The target is a bacterial esterase.

Target sequence: MKITNHTNYIRFMEEARSDYLEQINWPYDKLEEAGVISPVVAVSCKYKKTTSYPDLIKIITSVSKVSRAKLTLSYTMTVAEELVCTAESSHCFLDDNGKIVDIKTKMPKFYQTLQQLKKEA

Starting minibinder sequence: QELRLIRVDDDGRQTYQVMPGLKLVYRERVYAGSDDEEFELRFEFDGEPTLEQARAATAVFQSL

All structures and binding changes described here are computed rather than measured, coming from a model that assesses predicted interfaces.

Design 1 makes three mutations in the starting binder, the initial baseline: Leu51→Ser and Phe61→Ile in the helix, and Leu64→Tyr at the C terminus. Leu51 rests on the target's Asp96–Gly98 loop, Phe61 on its Ile10, Glu14, Val40 and Val43, and Leu64 on its Ile3 and Ile10. The modelled interface deteriorates. Ser51 and Ile61 only graze the target, and Tyr64 shifts to target Thr7. Reduced packing along the helix is a likely cause, although no mutation is tested alone.

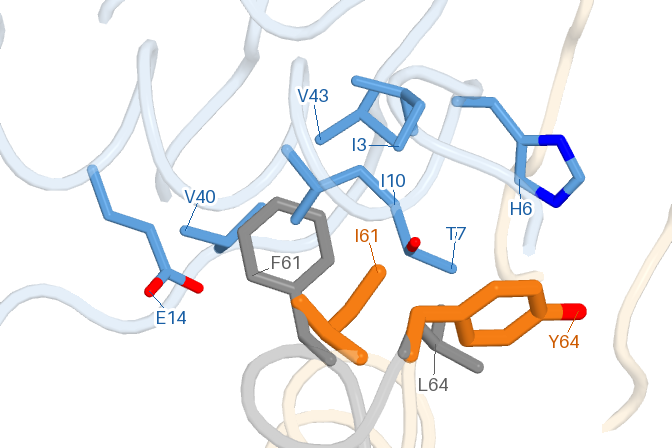
Leu64→Tyr and Phe61→Ile, with old side chains in gray, new ones in orange, and target residues, including Thr7, Ile10 and Val43, in blue. Only one of the repeated predictions is pictured each time, with dashes for its possible hydrogen bonds; the description keeps to bonds found in a majority of the models.

Design 2 combines Asp36→Lys and Glu40→Lys in the fourth strand with Leu51→Lys. Asp36 forms salt bridges with target Lys46 and Lys48, Glu40 brushes target Val43 and Ser44, and Leu51 covers the loop around target Asn97. Predicted binding is far weaker. The binder can no longer be placed reliably, so its new contacts are unknown. Repulsion between the added positive charge and the target's lysines is one plausible reason.

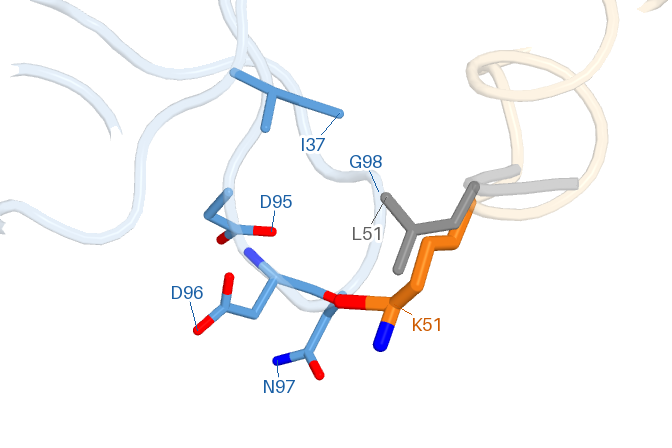
Leu51→Lys beside target Ile37 and Asp95–Gly98.

Design 3 carries only Asp36→Glu, lengthening the acid that pairs with target Lys46 and Lys48. The prediction is essentially unchanged, and the baseline stays. Glu36 keeps the salt bridge to Lys46 and lies against Lys48, while binder Asp35 loses a hydrogen bond to target Thr50. The exact arrangement of these polar contacts seems to matter little.

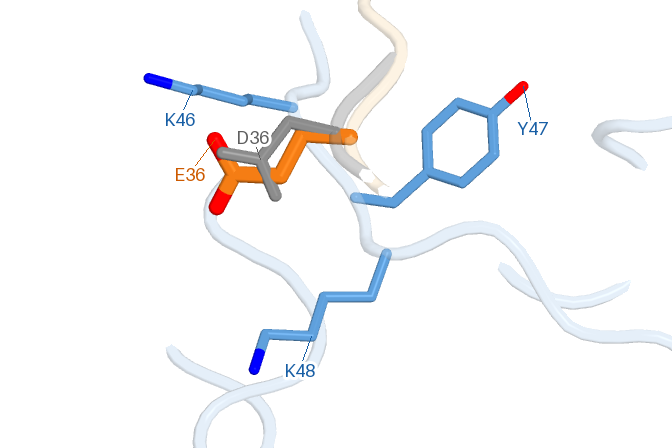
Asp36→Glu with target Lys46, Tyr47 and Lys48.

Design 4 introduces Tyr26→Trp in the third strand, where the tyrosine touches target Ile3 and hydrogen-bonds to target His6. The modelled interface improves, making this the new baseline. Trp26 gives up the hydrogen bond but packs against both residues, and binder Leu41 gains contact with target Ala42. The broader indole ring probably covers this patch better than the phenol does.

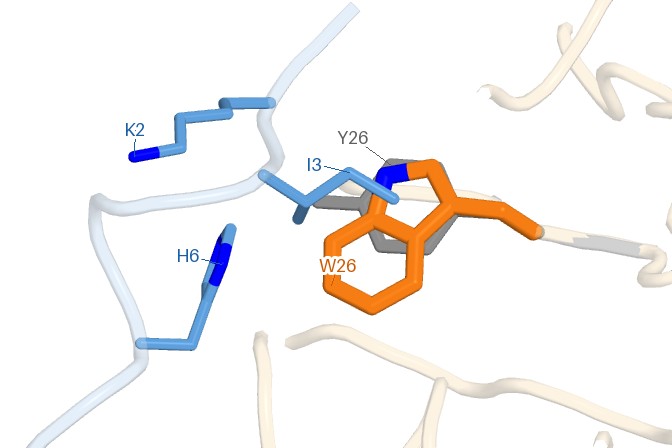
Tyr26→Trp near target Lys2, Ile3 and His6.

Design 5 makes the mutations Trp26→Tyr, Asp36→Leu and Leu51→Pro. In the baseline, Trp26 meets target Ile3 and His6, Asp36 pairs with target Lys48, and Leu51 touches target Asp96 and Gly98. This design comes out behind in the prediction. Tyr26 hardly reaches His6, Leu36 contacts Lys48 without a salt bridge, and Pro51 sits on target Asn97 and Gly98. Giving up the tryptophan probably contributes; the effects of the other mutations cannot be separated.

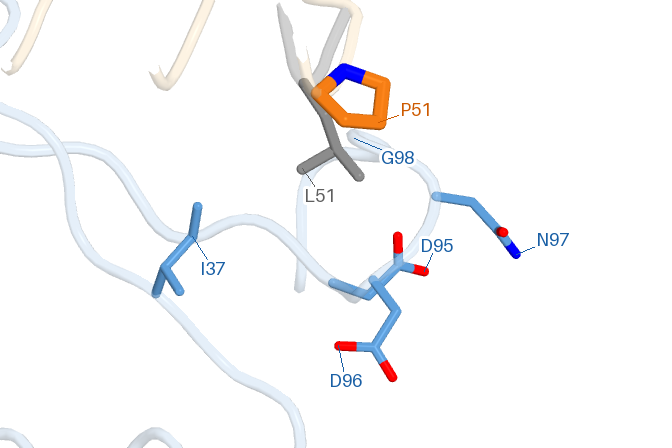
Leu51→Pro alongside target Ile37 and Asp95–Gly98.

Design 6 joins Trp26→Tyr with Val30→Asp and Asp36→Glu. Val30, in the third strand, skims target Lys49, while Trp26 covers target Ile3 and His6 and Asp36 pairs with target Lys48. Predicted binding is weaker. Asp30 and Glu36 form salt bridges with target Lys49 and Lys46, respectively, but Tyr26 again makes little contact. Ion pairs at a protein surface compete with water, which may be why they fail to offset the lost packing.

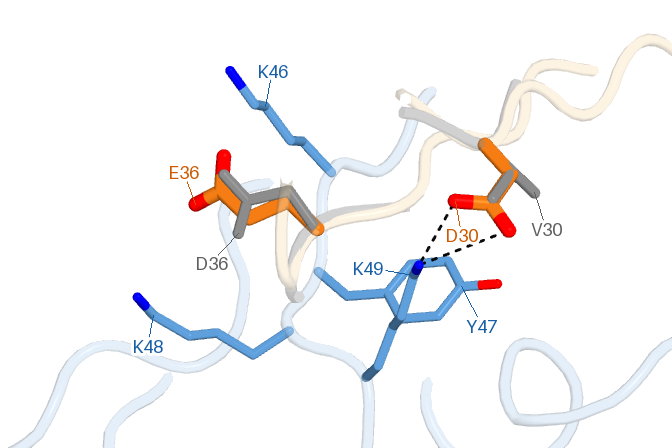
Asp36→Glu and Val30→Asp with target Lys46–Lys49.

Design 7 tests Arg42→Ala in the fourth strand, where the arginine makes only glancing contact with target Val41 and Ala42. Predicted binding holds level, and the mutation is not kept. The alanine touches the same residues just as lightly, suggesting that the long, charged side chain adds little to the interface.

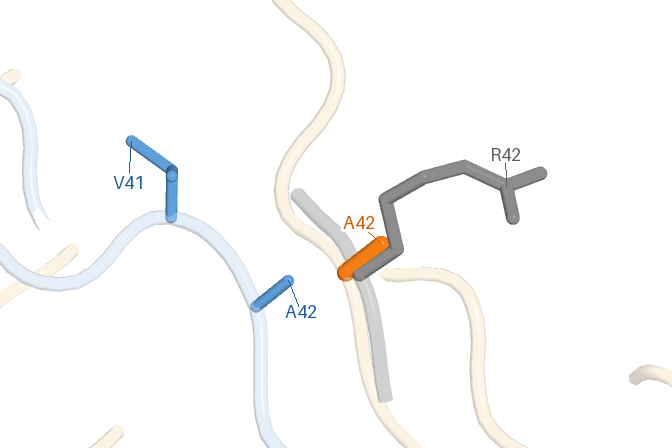
Arg42→Ala opposite target Val41 and Ala42.

Design 8 brings together Tyr16→Trp in the second strand and Asp36→Glu and Glu37→Ala in the fourth. Tyr16 touches target Met1, Asp36 pairs with target Lys48, and Glu37 hydrogen-bonds to target Tyr47 through both backbone and side chain. The design comes out ahead in the prediction, and all three mutations enter the baseline. Ala37 keeps the backbone bond and nestles against target Tyr47 and Lys49, while Glu36 makes only faint contact and Trp16 has no consistent partner. With more interactions lost than gained, the contacts do not explain the improvement.

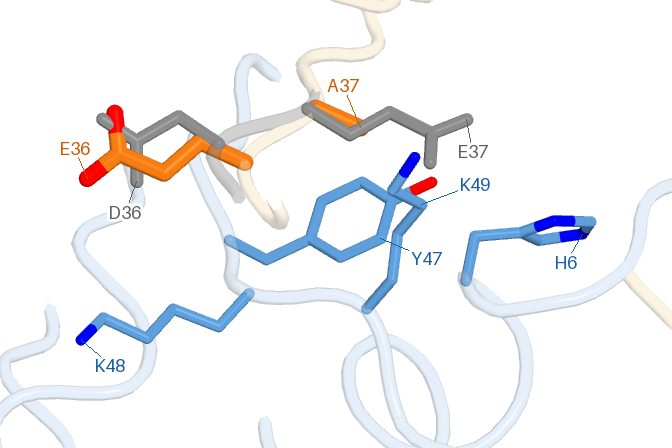
Glu37→Ala and Asp36→Glu near target His6 and Tyr47–Lys49.

Design 9 consists of Asp35→Ser, Phe39→Asp and Phe61→Val. The loop residue Asp35 touches target Lys48 and shares a backbone hydrogen bond with target Lys49. Phe39, in the fourth strand, sits among target His6, Ile10, Val43, Cys45 and Tyr47, next to the patch covered by Phe61. The modelled interface deteriorates sharply. Ser35 bonds to the Lys48 backbone, Asp39 retains only Tyr47 and a backbone bond to Cys45, and Val61 reaches only target Val40. Removing both rings and placing a charge in this largely nonpolar site probably accounts for much of the loss.

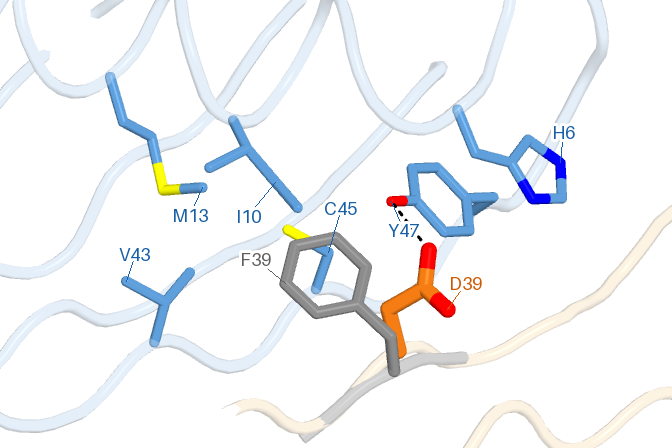
Phe39→Asp among target His6, Ile10, Met13, Val43, Cys45 and Tyr47.

Design 10 alters the helix with Leu51→Pro, Ala54→Ile and Phe61→Met. On the target, Leu51 contacts Ile37, Asp96 and Gly98, Ala54 contacts Pro39, and Phe61 contacts Ile10, Glu14, Val40 and Val43. The result is weaker predicted binding. Ile54 additionally reaches target Leu94, but Pro51 keeps only Gly98 and Met61 loses Glu14. Thinner packing at positions 51 and 61 may outweigh the added contact.

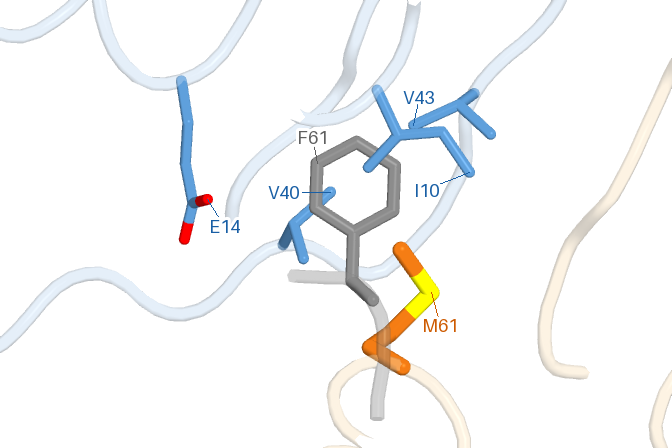
Phe61→Met with target Ile10, Glu14, Val40 and Val43.

Design 11 carries Trp16→Leu, plus Glu38→Met and Phe43→Ile in the fourth strand. Trp16 has no lasting target contact, Glu38 lies against target Lys46, and Phe43 covers target Val40 and Val41. It falls far behind in the prediction. Leu16 likewise finds no partner, and Met38 only grazes the target. Ile43 keeps its packing and backbone bond with Val41 but loses Val40. The smaller, branched side chain may be a poor substitute for the ring, though losing the acid near Lys46 could also matter.

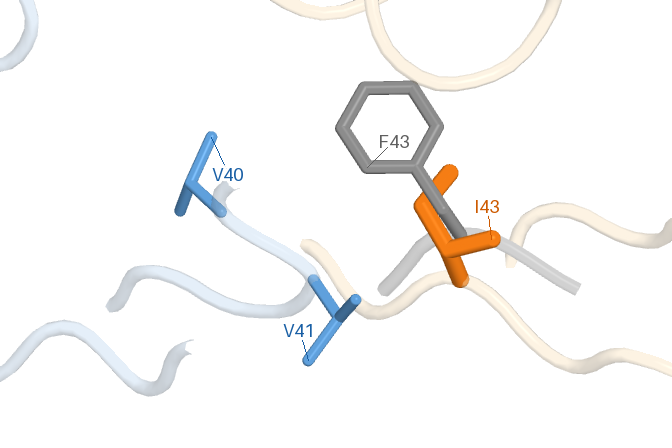
Phe43→Ile beside target Val40 and Val41.

Design 12 places Glu38→Asn, Phe43→Ile and Phe45→Leu along the fourth strand. Glu38 meets target Lys46, Phe43 meets target Val40 and Val41, and Phe45 just reaches Val41. Predicted binding is again much weaker. Asn38 still contacts Lys46, but Ile43 loses Val40, Leu45 makes no stable contact, and the binder's helix parts from target Ile37 and Pro39. Phe43→Ile is a suspect shared with design 11, yet both designs also remove the charge at position 38.

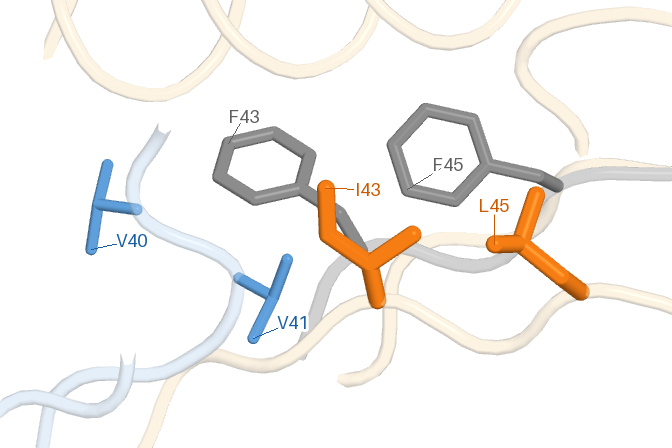
Phe43→Ile and Phe45→Leu with target Val40 and Val41.

Design 13 introduces Trp16→Tyr, Glu28→Ile and Leu41→Phe. Trp16 lacks a steady partner, and Glu28, in the third strand, hydrogen-bonds to target Tyr47. Leu41, in the fourth, packs against target Ala42 and Val43 and bonds to the latter's backbone. The modelled interface deteriorates severely, and no dependable binding arrangement emerges. Crowding by Phe41 or loss of the Glu28 hydrogen bond could be responsible, but neither can be confirmed.

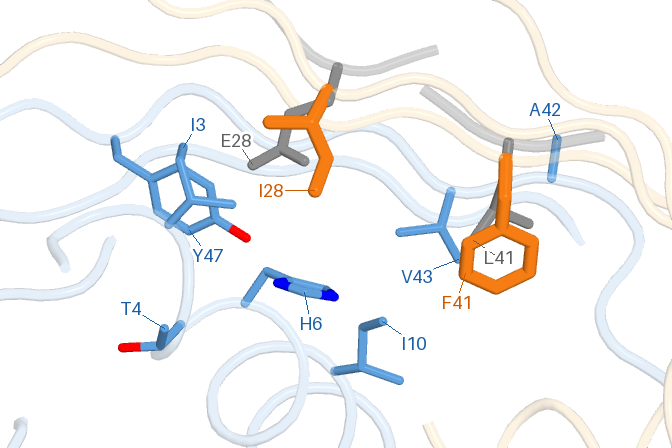
Leu41→Phe and Glu28→Ile with target residues including Ile10, Ala42, Val43 and Tyr47.

Design 14 combines Leu41→Lys, Phe45→Asp and Leu51→Phe. Leu41 lies on target Ala42 and Val43, Phe45 brushes target Val41, and Leu51 meets target Ile37, Asp96 and Gly98. The prediction puts it far behind the baseline. The binder's position is too uncertain to assign contacts. Exchanging two hydrophobic strand residues for charged ones may disturb the interface, the binder's own fold, or both.

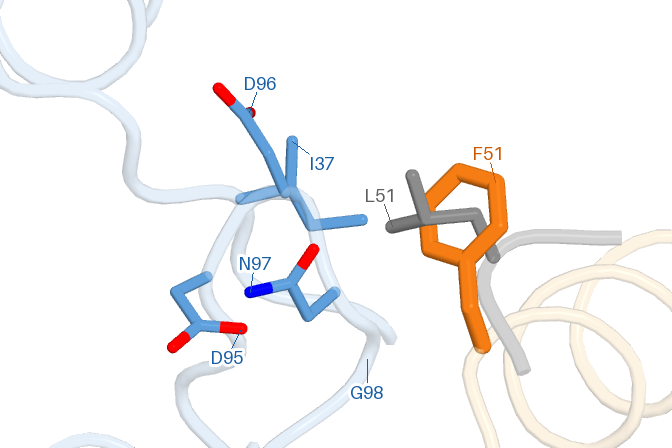
Leu51→Phe near target Ile37 and Asp95–Gly98.

Design 15 makes the mutations Glu38→Asp, Pro49→Leu and Leu64→Tyr. Glu38 touches target Lys46, and Pro49, in the loop before the helix, touches target Leu94. Leu64 rests on target Ile10, with backbone hydrogen bonds to target His6 and Thr7. Much weaker binding is predicted. Each new side chain keeps its predecessor's packing partner, but the terminal hydrogen bonds disappear, and binder Leu41 and Phe43 lose packing on the target. The mutations may shift how the whole binder sits.

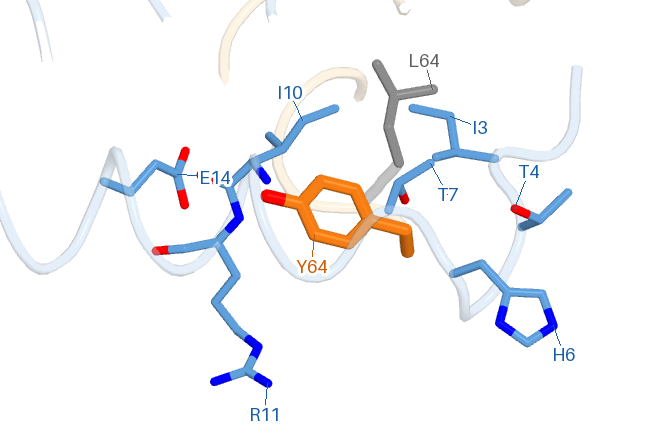
Leu64→Tyr with target residues including His6, Thr7 and Ile10.

Design 16 changes the fourth strand with Glu36→Leu, Glu40→His and Phe45→Met. The old residues touch the target only lightly: Glu36 at Tyr47–Lys49, Glu40 at Val43 and Ser44, and Phe45 at Val41. Predicted binding is stronger, and this becomes the baseline. Leu36 now packs against target Lys48 and His40 against target Ser44, while Met45 has no persistent contact. Closer packing along the strand, perhaps using the lysine's aliphatic stem, is a plausible reason, although no single mutation can be credited.

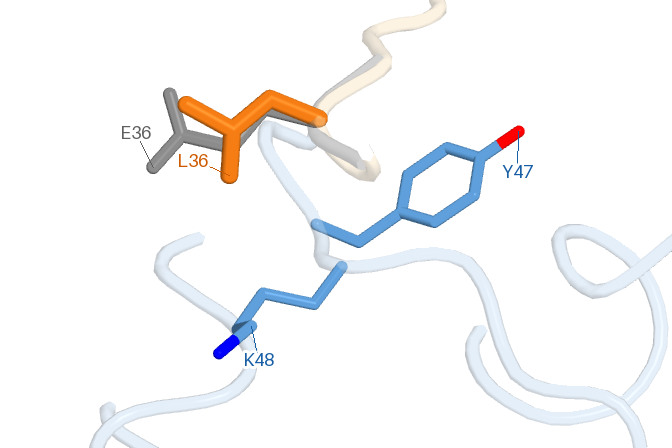
Glu36→Leu beside target Tyr47 and Lys48.

Design 17 tests Leu41→Ser alone, replacing the side chain that lies on target Ala42 and Val43. The modelled interface deteriorates greatly. Ser41 preserves the backbone hydrogen bond to Val43 but loses the packing on both residues. This isolated change suggests that strand pairing needs the support of a hydrophobic side chain here.

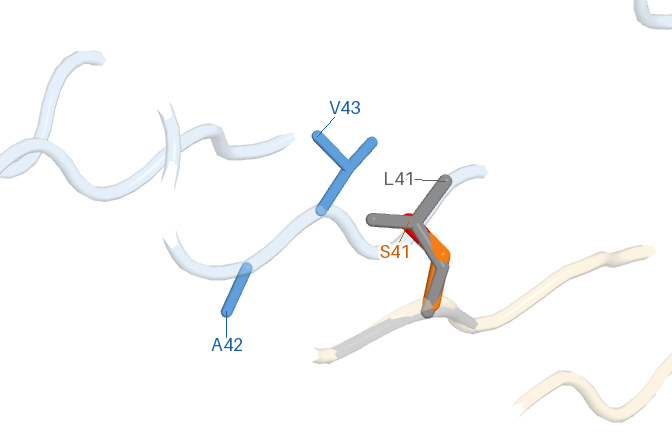
Leu41→Ser opposite target Ala42 and Val43.

Design 16 is the best overall, with far stronger predicted binding than the starting binder. Relative to that sequence, it carries Tyr16→Trp, Tyr26→Trp, Asp36→Leu, Glu37→Ala, Glu40→His and Phe45→Met.

Final sequence: QELRLIRVDDDGRQTWQVMPGLKLVWRERVYAGSDLAEFHLRFEMDGEPTLEQARAATAVFQSL

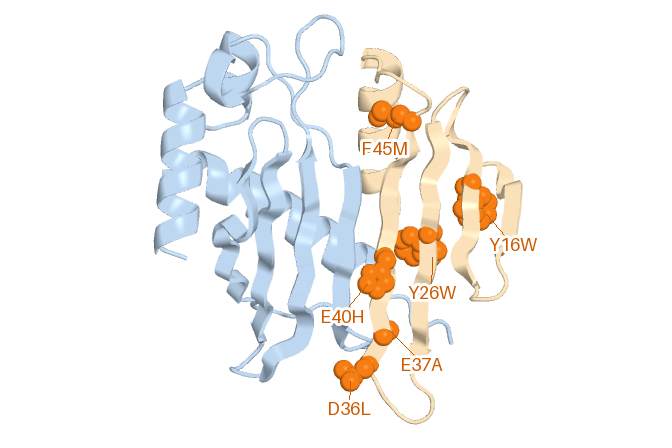
The final complex, with the target in pale blue, the binder in pale orange, and side chains that differ from the start as orange spheres.

For this target, the predictions favor a binder strand whose positions 37, 39, 41 and 43 pair through the backbone with target Tyr47, Cys45, Val43 and Val41. Hydrophobic side chains appear to carry the interface: Leu41, for which the evidence is most direct, Phe39 and Phe61 around target Ile10 and Val43, and Phe43 over target Val40 and Val41. Tryptophan is preferred to tyrosine at position 26, beside target His6. At the edges, the best design keeps Pro49 and Leu51 on the target's Leu94–Ile100 loop and Leu64 on its Ile10, although these are only varied in combination.

There is more freedom at binder positions 36, 37, 40 and 42, where charged side chains appear dispensable and added salt bridges are no guarantee of a predicted gain. The predictions disfavor a small polar residue at position 41, and combinations that shrink the phenylalanines at 39, 43 or 61, put charges into the hydrophobic contacts, or bring lysine close to the target's Lys46 and Lys48.